The target is the acyl carrier protein from Gilliamella.

Target sequence: MTNVKNIKNEIVSLLVNNYGIDNENLTNGVTFQQLGIDSIVILDIHFDIEQKFEIDIPEGDINVQQNLTDLVCYLENRNK

Starting antibody Fv, with the heavy chain (HC) and light chain (LC) each numbered sequentially: VH: EVQLVESGGGLVKPGGSLKLSCTASGFTFSNYRMSWVRQTPEKRLEWVAFINPRGTLSYYPDTVKGRFTISRDNAENTLYLQMSSLKSEDTAIYYCARKGHALFEYWGLGTTLTVSS VL: DIQMTQSPSSLSASLGGRVTITCKASQDIGGLLAWYQHKPGKGPRLLIHYADELEPGIPSRFSGSGSGRDYSFSISNLEPEDVATYYCLQYLSPSSFGAGTKLELK

Co-folded model of the target and the binder:
Amino acid sequence: MTNVKNIKNEIVSLLVNNYGIDNENLTNGVTFQQLGIDSIVILDIHFDIEQKFEIDIPEGDINVQQNLTDLVCYLENRNK
Amino acid sequence: EVQLVESGGGLVKPGGSLKLSCTASGFTFSNYRMSWVRQTPEKRLEWVAFINPRGTLSYYPDTVKGRFTISRDNAENTLYLQMSSLKSEDTAIYYCARKGHALFEYWGLGTTLTVSS
Amino acid sequence: DIQMTQSPSSLSASLGGRVTITCKASQDIGGLLAWYQHKPGKGPRLLIHYADELEPGIPSRFSGSGSGRDYSFSISNLEPEDVATYYCLQYLSPSSFGAGTKLELK
């Protein structure tokens, strides 16, 4: 994985700046589905994350049922 | 080589409308997020529009929301900014920018909009 | 939204000299700060991301540092081509620019 200083901050930056999500909604445990992210948009997020972190992520491991904490934990565990 | 060429700027009266274009080359346009960023006469930089690669998601700061519309034609490698209800504070140089992971990585040369009586 | 306070608004320096520009964020931005160079008649150019990581092809006389709310950008061994306006950009949420610093040579 490339030199990423803070996985959470990078994911927040991506979601807010490239997907228009309100940062305040990300801190309340709201799932991506509840934020209005559909199965097509989640694939775009999946691809962005693979490119940013230079890793391969199996399809379905990032999905709309997750919230920010779930995604950050997943990525931190991939780093080990 | 990445190239972004803006056009369509000009002089418009308050309340008027204008459409800007940006032609892209040197990269696969349809794979990239695009944005419009403007430089005011005071030399401040402000982003004014964002669009995802497919053109299905777009968003704007409150200052232009409801007045500006970003769109793209991926078959023609062209980005657009439709501006309406123009105000004097919209006077600026408008840049087309390719957006990476949250950063404006490549910019065009800009096109100037002047909104004046 | 996150406000960026950039200083100074302008400065003059001699060839071969060193200058430092600062940006202070209204809240902790976790190092998600970039620096841009803007010359008249051209588009802005990305120099640094992650506060201190130079973009490919950017000379090592450009540097950045900082954390939390406080960030600095420096140019050493100033050259004539460094005459420009420099901007910081925070990109944590939502992206916003500093007001810019105009650099001139004496």

All structures and outcomes here come from computation, not from measurement.

Step 1 is LC P94->E in CDR-L3, and it is predicted to diminish binding. In the parent, the proline rests against target V16, while the glutamate variant has no reliable pose. Trading a rigid, nonpolar ring for a flexible acid may be costly beside a valine, especially with target D22 in the area.

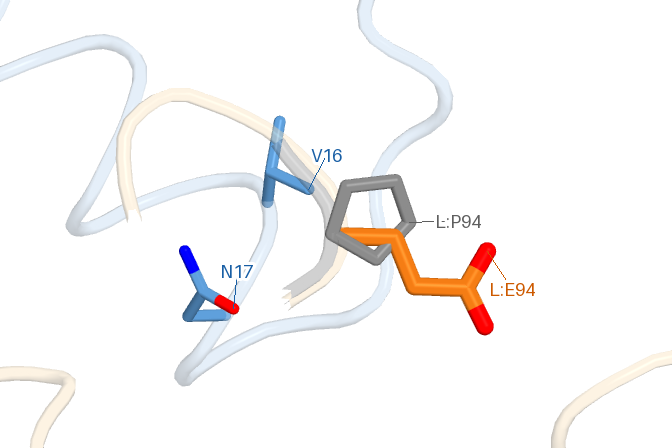
LC P94->E beside target V16 and N17, with the old side chain gray, the new one orange and target residues blue. Each close-up shows one of several predicted models, with close polar atoms joined by dashes; a bond that most other predictions lack is treated as absent in the text.

Step 2 tries LC Y50->W in CDR-L2. Predicted affinity is lower. The tyrosine packs against target K5 and E10, makes a backbone hydrogen bond with K5, and hydrogen bonds to E10 and K52. Tryptophan is bulkier and lacks the hydroxyl, which may explain why the model cannot place this variant with confidence.

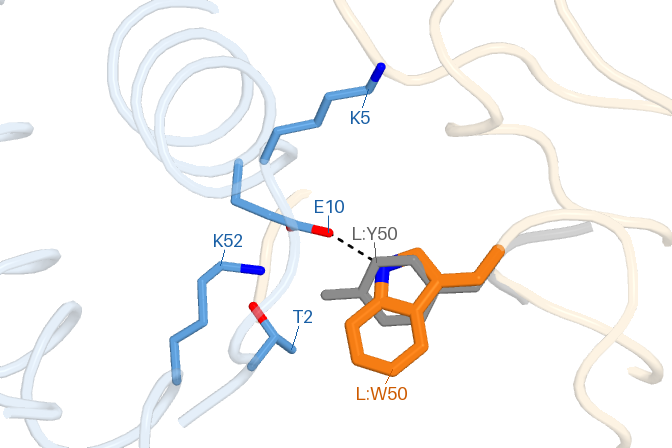
LC Y50->W with target T2, K5, E10 and K52.

In step 3, LC G30->V (CDR-L1) and LC S95->M (CDR-L3) together are expected to hurt. LC G30 only grazes target N9, but LC S95 hydrogen bonds to target N17 through both backbone and side chain. Methionine cannot replace that hydroxyl, and valine restricts a flexible glycine position. The pose becomes uncertain, and either swap could be responsible.

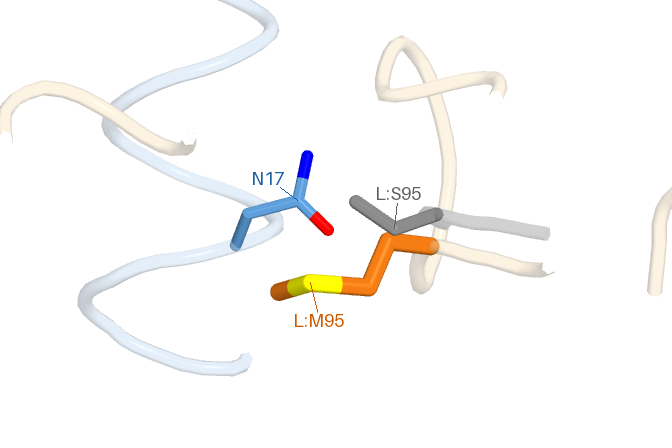
LC S95->M beside target N17.

Step 4 pairs HC Y59->K (CDR-H2) with LC L92->Y (CDR-L3), and the calculation disfavors it. HC Y59 hydrogen bonds to the backbone of target N17 and N18 and lies against N18, Y19 and G20, while LC L92 packs against target N9. No dependable pose emerges. Lysine would be a poor substitute for that flat ring, though the larger residue at LC 92 may also contribute.

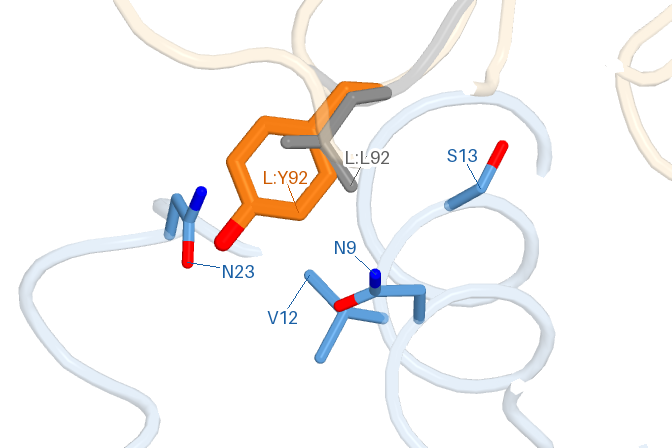
LC L92->Y with target N9, V12, S13 and N23.

Step 5, HC F50->Y plus HC L57->V in CDR-H2, is predicted to diminish binding sharply. The parent has HC F50 against target N18 and HC L57 against target V41. An extra hydroxyl could crowd the first site and a shorter, branched side chain could disturb the second, but without a trustworthy pose these remain guesses.

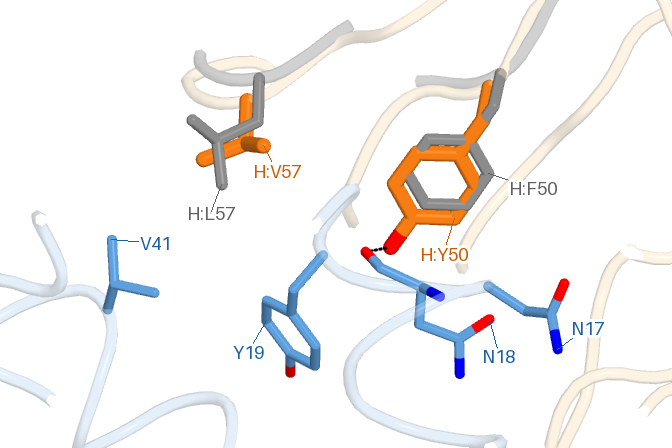
HC F50->Y and HC L57->V with target N17, N18, Y19 and V41.

Step 6 combines HC R33->G (CDR-H1) and HC G100->P (CDR-H3), leaving predicted affinity about the same. Glycine gives up the arginine's salt bridge to target D48 and its packing on N18, and LC L92 loses touch with target N9. However, HC 100 goes from brushing target N18 to making a backbone hydrogen bond with it. The gain may offset the losses. The parent stays.

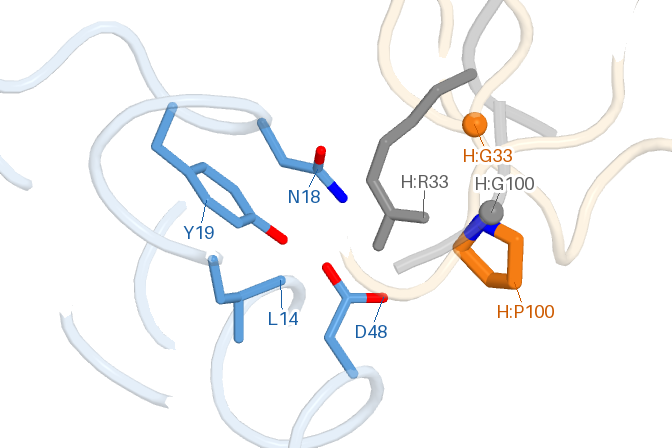
HC R33->G and HC G100->P with target L14, N18, Y19 and D48.

For step 7, HC K99->R in CDR-H3 is essentially neutral in the calculation and is not kept. Lysine hydrogen bonds to the backbone of target N17, whereas arginine only skims N17 and N18. That bond seems dispensable, at least when the positive charge remains.

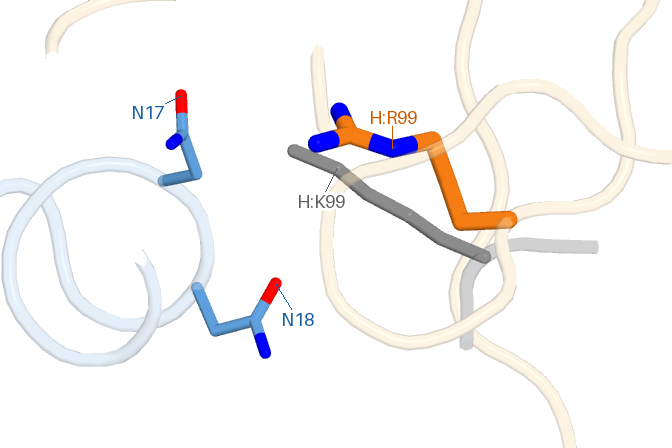
HC K99->R beside target N17 and N18.

Step 8 brings in HC R33->Y and LC Y91->L (CDR-L3), and predicted affinity drops. Tyrosine cannot reproduce the salt bridge from HC R33 to target D48. LC Y91 makes backbone hydrogen bonds with target S13 and N17, which leucine could keep in principle, though the ring may help position the loop. With the binding mode unresolved, neither swap can be singled out.

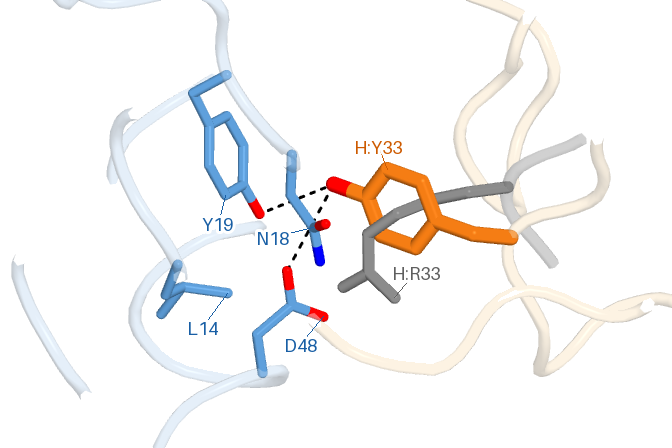
HC R33->Y with target L14, N18, Y19 and D48.

Step 9 changes two CDR-L3 neighbors, LC S93->H and LC P94->K, and is predicted to boost binding substantially. Both old residues packed on target V16, with the serine also touching N23. Histidine keeps the N23 contact and adds a backbone hydrogen bond with target N17, while lysine forms a salt bridge to target D22. Charge matching would fit the opposite result with glutamate in step 1, although the two swaps here share the credit. This becomes the parent.

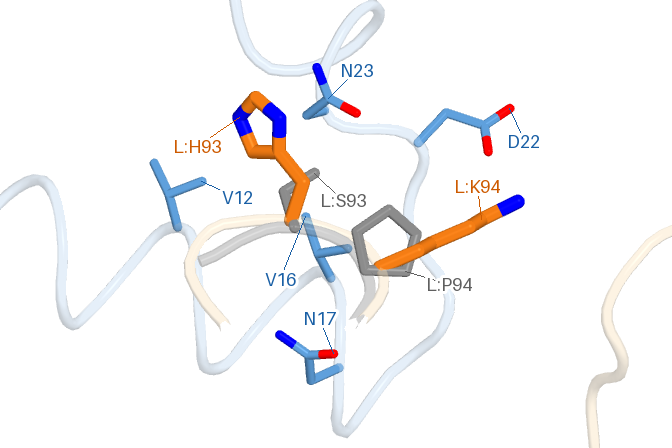
LC S93->H and LC P94->K with target V12, V16, N17, D22 and N23.

In step 10, LC L32->K (CDR-L1) with LC Y50->T is strongly disfavored by the calculation. Leucine packs against target N9, and tyrosine packs on target E10 while hydrogen bonding to E10 and K52. The variant has no convincing pose. Threonine probably cannot reach the tyrosine's partners, and lysine puts a charge at a packing site.

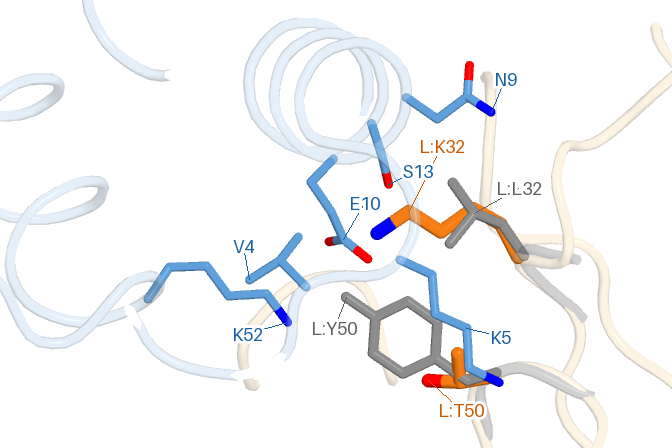
LC L32->K and LC Y50->T, laid onto the parent's pose, with target V4, K5, N9, E10, S13 and K52.

Step 11 is HC K99->D alone, which is expected to hurt a great deal. Aspartate cannot donate the lysine's hydrogen bond to the target N17 backbone, and the complex is no longer modelled with confidence. Since arginine was tolerated without that bond, the reversed charge or shorter reach is the likelier problem.

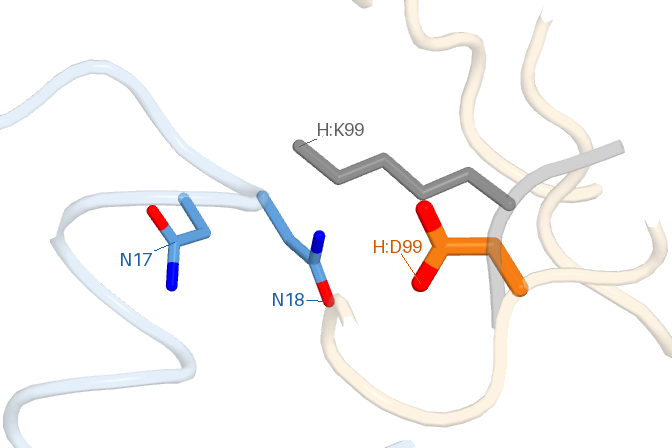
HC K99->D beside target N17 and N18.

With step 12, HC L57->N and LC E53->D (CDR-L2), predicted affinity hardly moves. HC L57, which lies against target Y19 in this parent, gives way to an asparagine that just brushes target V41. Neither acid at LC 53 makes a lasting contact. HC R33 gains a hydrogen bond to target Y19 and HC F50 gains packing on N17, while HC Y59 loses its N17 contacts. These shifts appear to cancel, and the parent is unchanged.

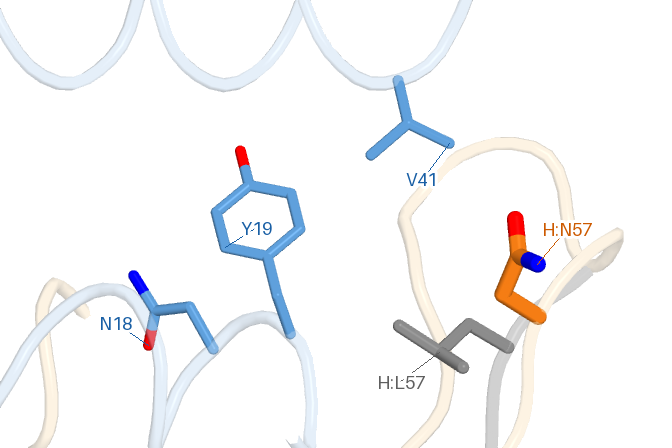
HC L57->N with target N18, Y19 and V41.

Step 13, HC F50->T with HC G100->D, is favored by the calculation. The new side chains do little directly: threonine only grazes target N17 where phenylalanine packed on N18, and aspartate has no stable contact where glycine brushed N18. Around them, HC R33 gains hydrogen bonds to the target N18 backbone and Y19, and HC Y59 gains packing on N18, though HC L57 leaves Y19. Removing the ring may let its neighbors settle closer, but the aspartate's role is not separated. Both swaps carry forward.

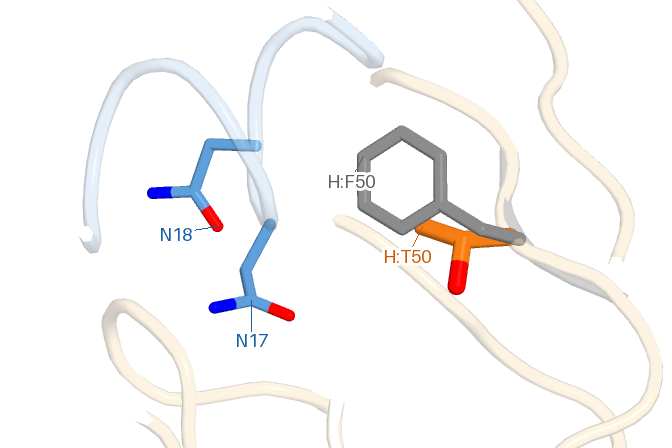
HC F50->T beside target N17 and N18.

Step 14 makes HC L57->I and LC L92->F, and predicted affinity is much lower. The leucines pack against target V41 and N9, respectively, and the variant cannot be placed reliably. Both swaps preserve hydrophobicity, so shape is the suspect. Steps 4 and 5 also put an aromatic at LC 92 or a beta-branched residue at HC 57, though neither change is ever tested alone.

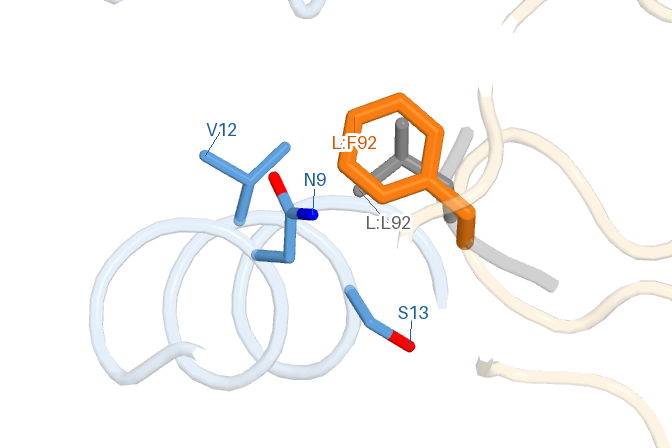
LC L92->F with target N9, V12 and S13.

Step 15 tries HC H101->F in CDR-H3, which is expected to help. In this parent, histidine packs only against target K52, whereas phenylalanine covers D48, Q51 and K52. The larger, nonpolar ring probably sits better on the carbon portions of these helical side chains. HC K99 loses its hydrogen bond to target N17, but the variant still becomes the parent.

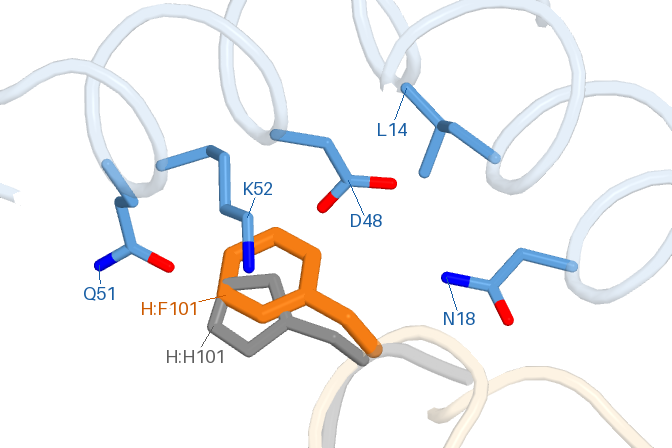
HC H101->F with target L14, N18, D48, Q51 and K52.

In step 16, LC Y91->H and LC H93->S are predicted to diminish binding greatly. LC 91 keeps its backbone hydrogen bonds with target S13 and N17. LC 93 loses its backbone bond with N17 and both its hydrogen bond and packing with N23, now only grazing V16, N17 and N23. New contacts from HC L57 and HC Y59 to target Y19, and from HC F101 to N18, do not compensate. The lost contacts point to LC H93, though losing the tyrosine ring could matter too.

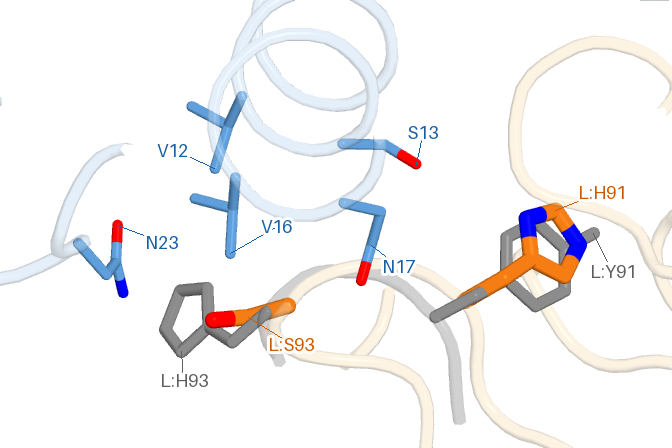
LC H93->S and LC Y91->H with target V12, S13, V16, N17 and N23.

The best design overall is the one from step 15, carrying HC F50->T, G100->D and H101->F, plus LC S93->H and P94->K. Its interface is confidently modelled, and its predicted affinity is much higher than the starting antibody's.

Final sequence: VH: EVQLVESGGGLVKPGGSLKLSCTASGFTFSNYRMSWVRQTPEKRLEWVATINPRGTLSYYPDTVKGRFTISRDNAENTLYLQMSSLKSEDTAIYYCARKDFALFEYWGLGTTLTVSS VL: DIQMTQSPSSLSASLGGRVTITCKASQDIGGLLAWYQHKPGKGPRLLIHYADELEPGIPSRFSGSGSGRDYSFSISNLEPEDVATYYCLQYLHKSSFGAGTKLELK

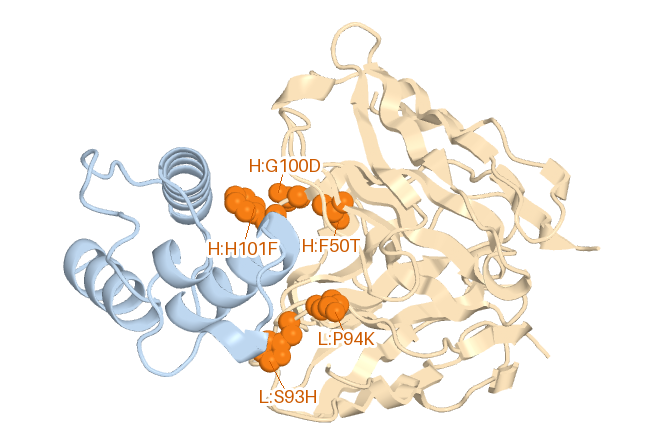
The final complex, with the target pale blue, the binder pale orange and side chains that differ from the start as orange spheres.

For this target, the predictions favor a hydrogen bond network centered on its N17 and N18, supplied by HC R33, HC Y59 and the LC Y91, H93 and S95 stretch. That suggests keeping tyrosine at HC 59 and LC 91, a small hydroxyl at LC 95, and histidine at LC 93 to reach target N23. Threonine at HC 50, tested with aspartate at HC 100, appears to leave room for this network.

Around it, the models favor phenylalanine at HC 101 over target D48, Q51 and K52, tyrosine at LC 50 for target E10 and K52, and leucines at LC 32 and 92 against target N9. HC R33 and R54 pair with target D48 and D44, although step 6 suggests that the D48 bridge is replaceable. Lysine at LC 94 belongs to a favored pair, but its bridge to target D22 is not a steady feature of the final model.

The clearest things to avoid, going by the single-swap predictions, are acids at HC 99 or LC 94 and tryptophan at LC 50. Aromatics at LC 92 and beta-branched residues at HC 57 also look unfavorable, on the weaker evidence of paired swaps.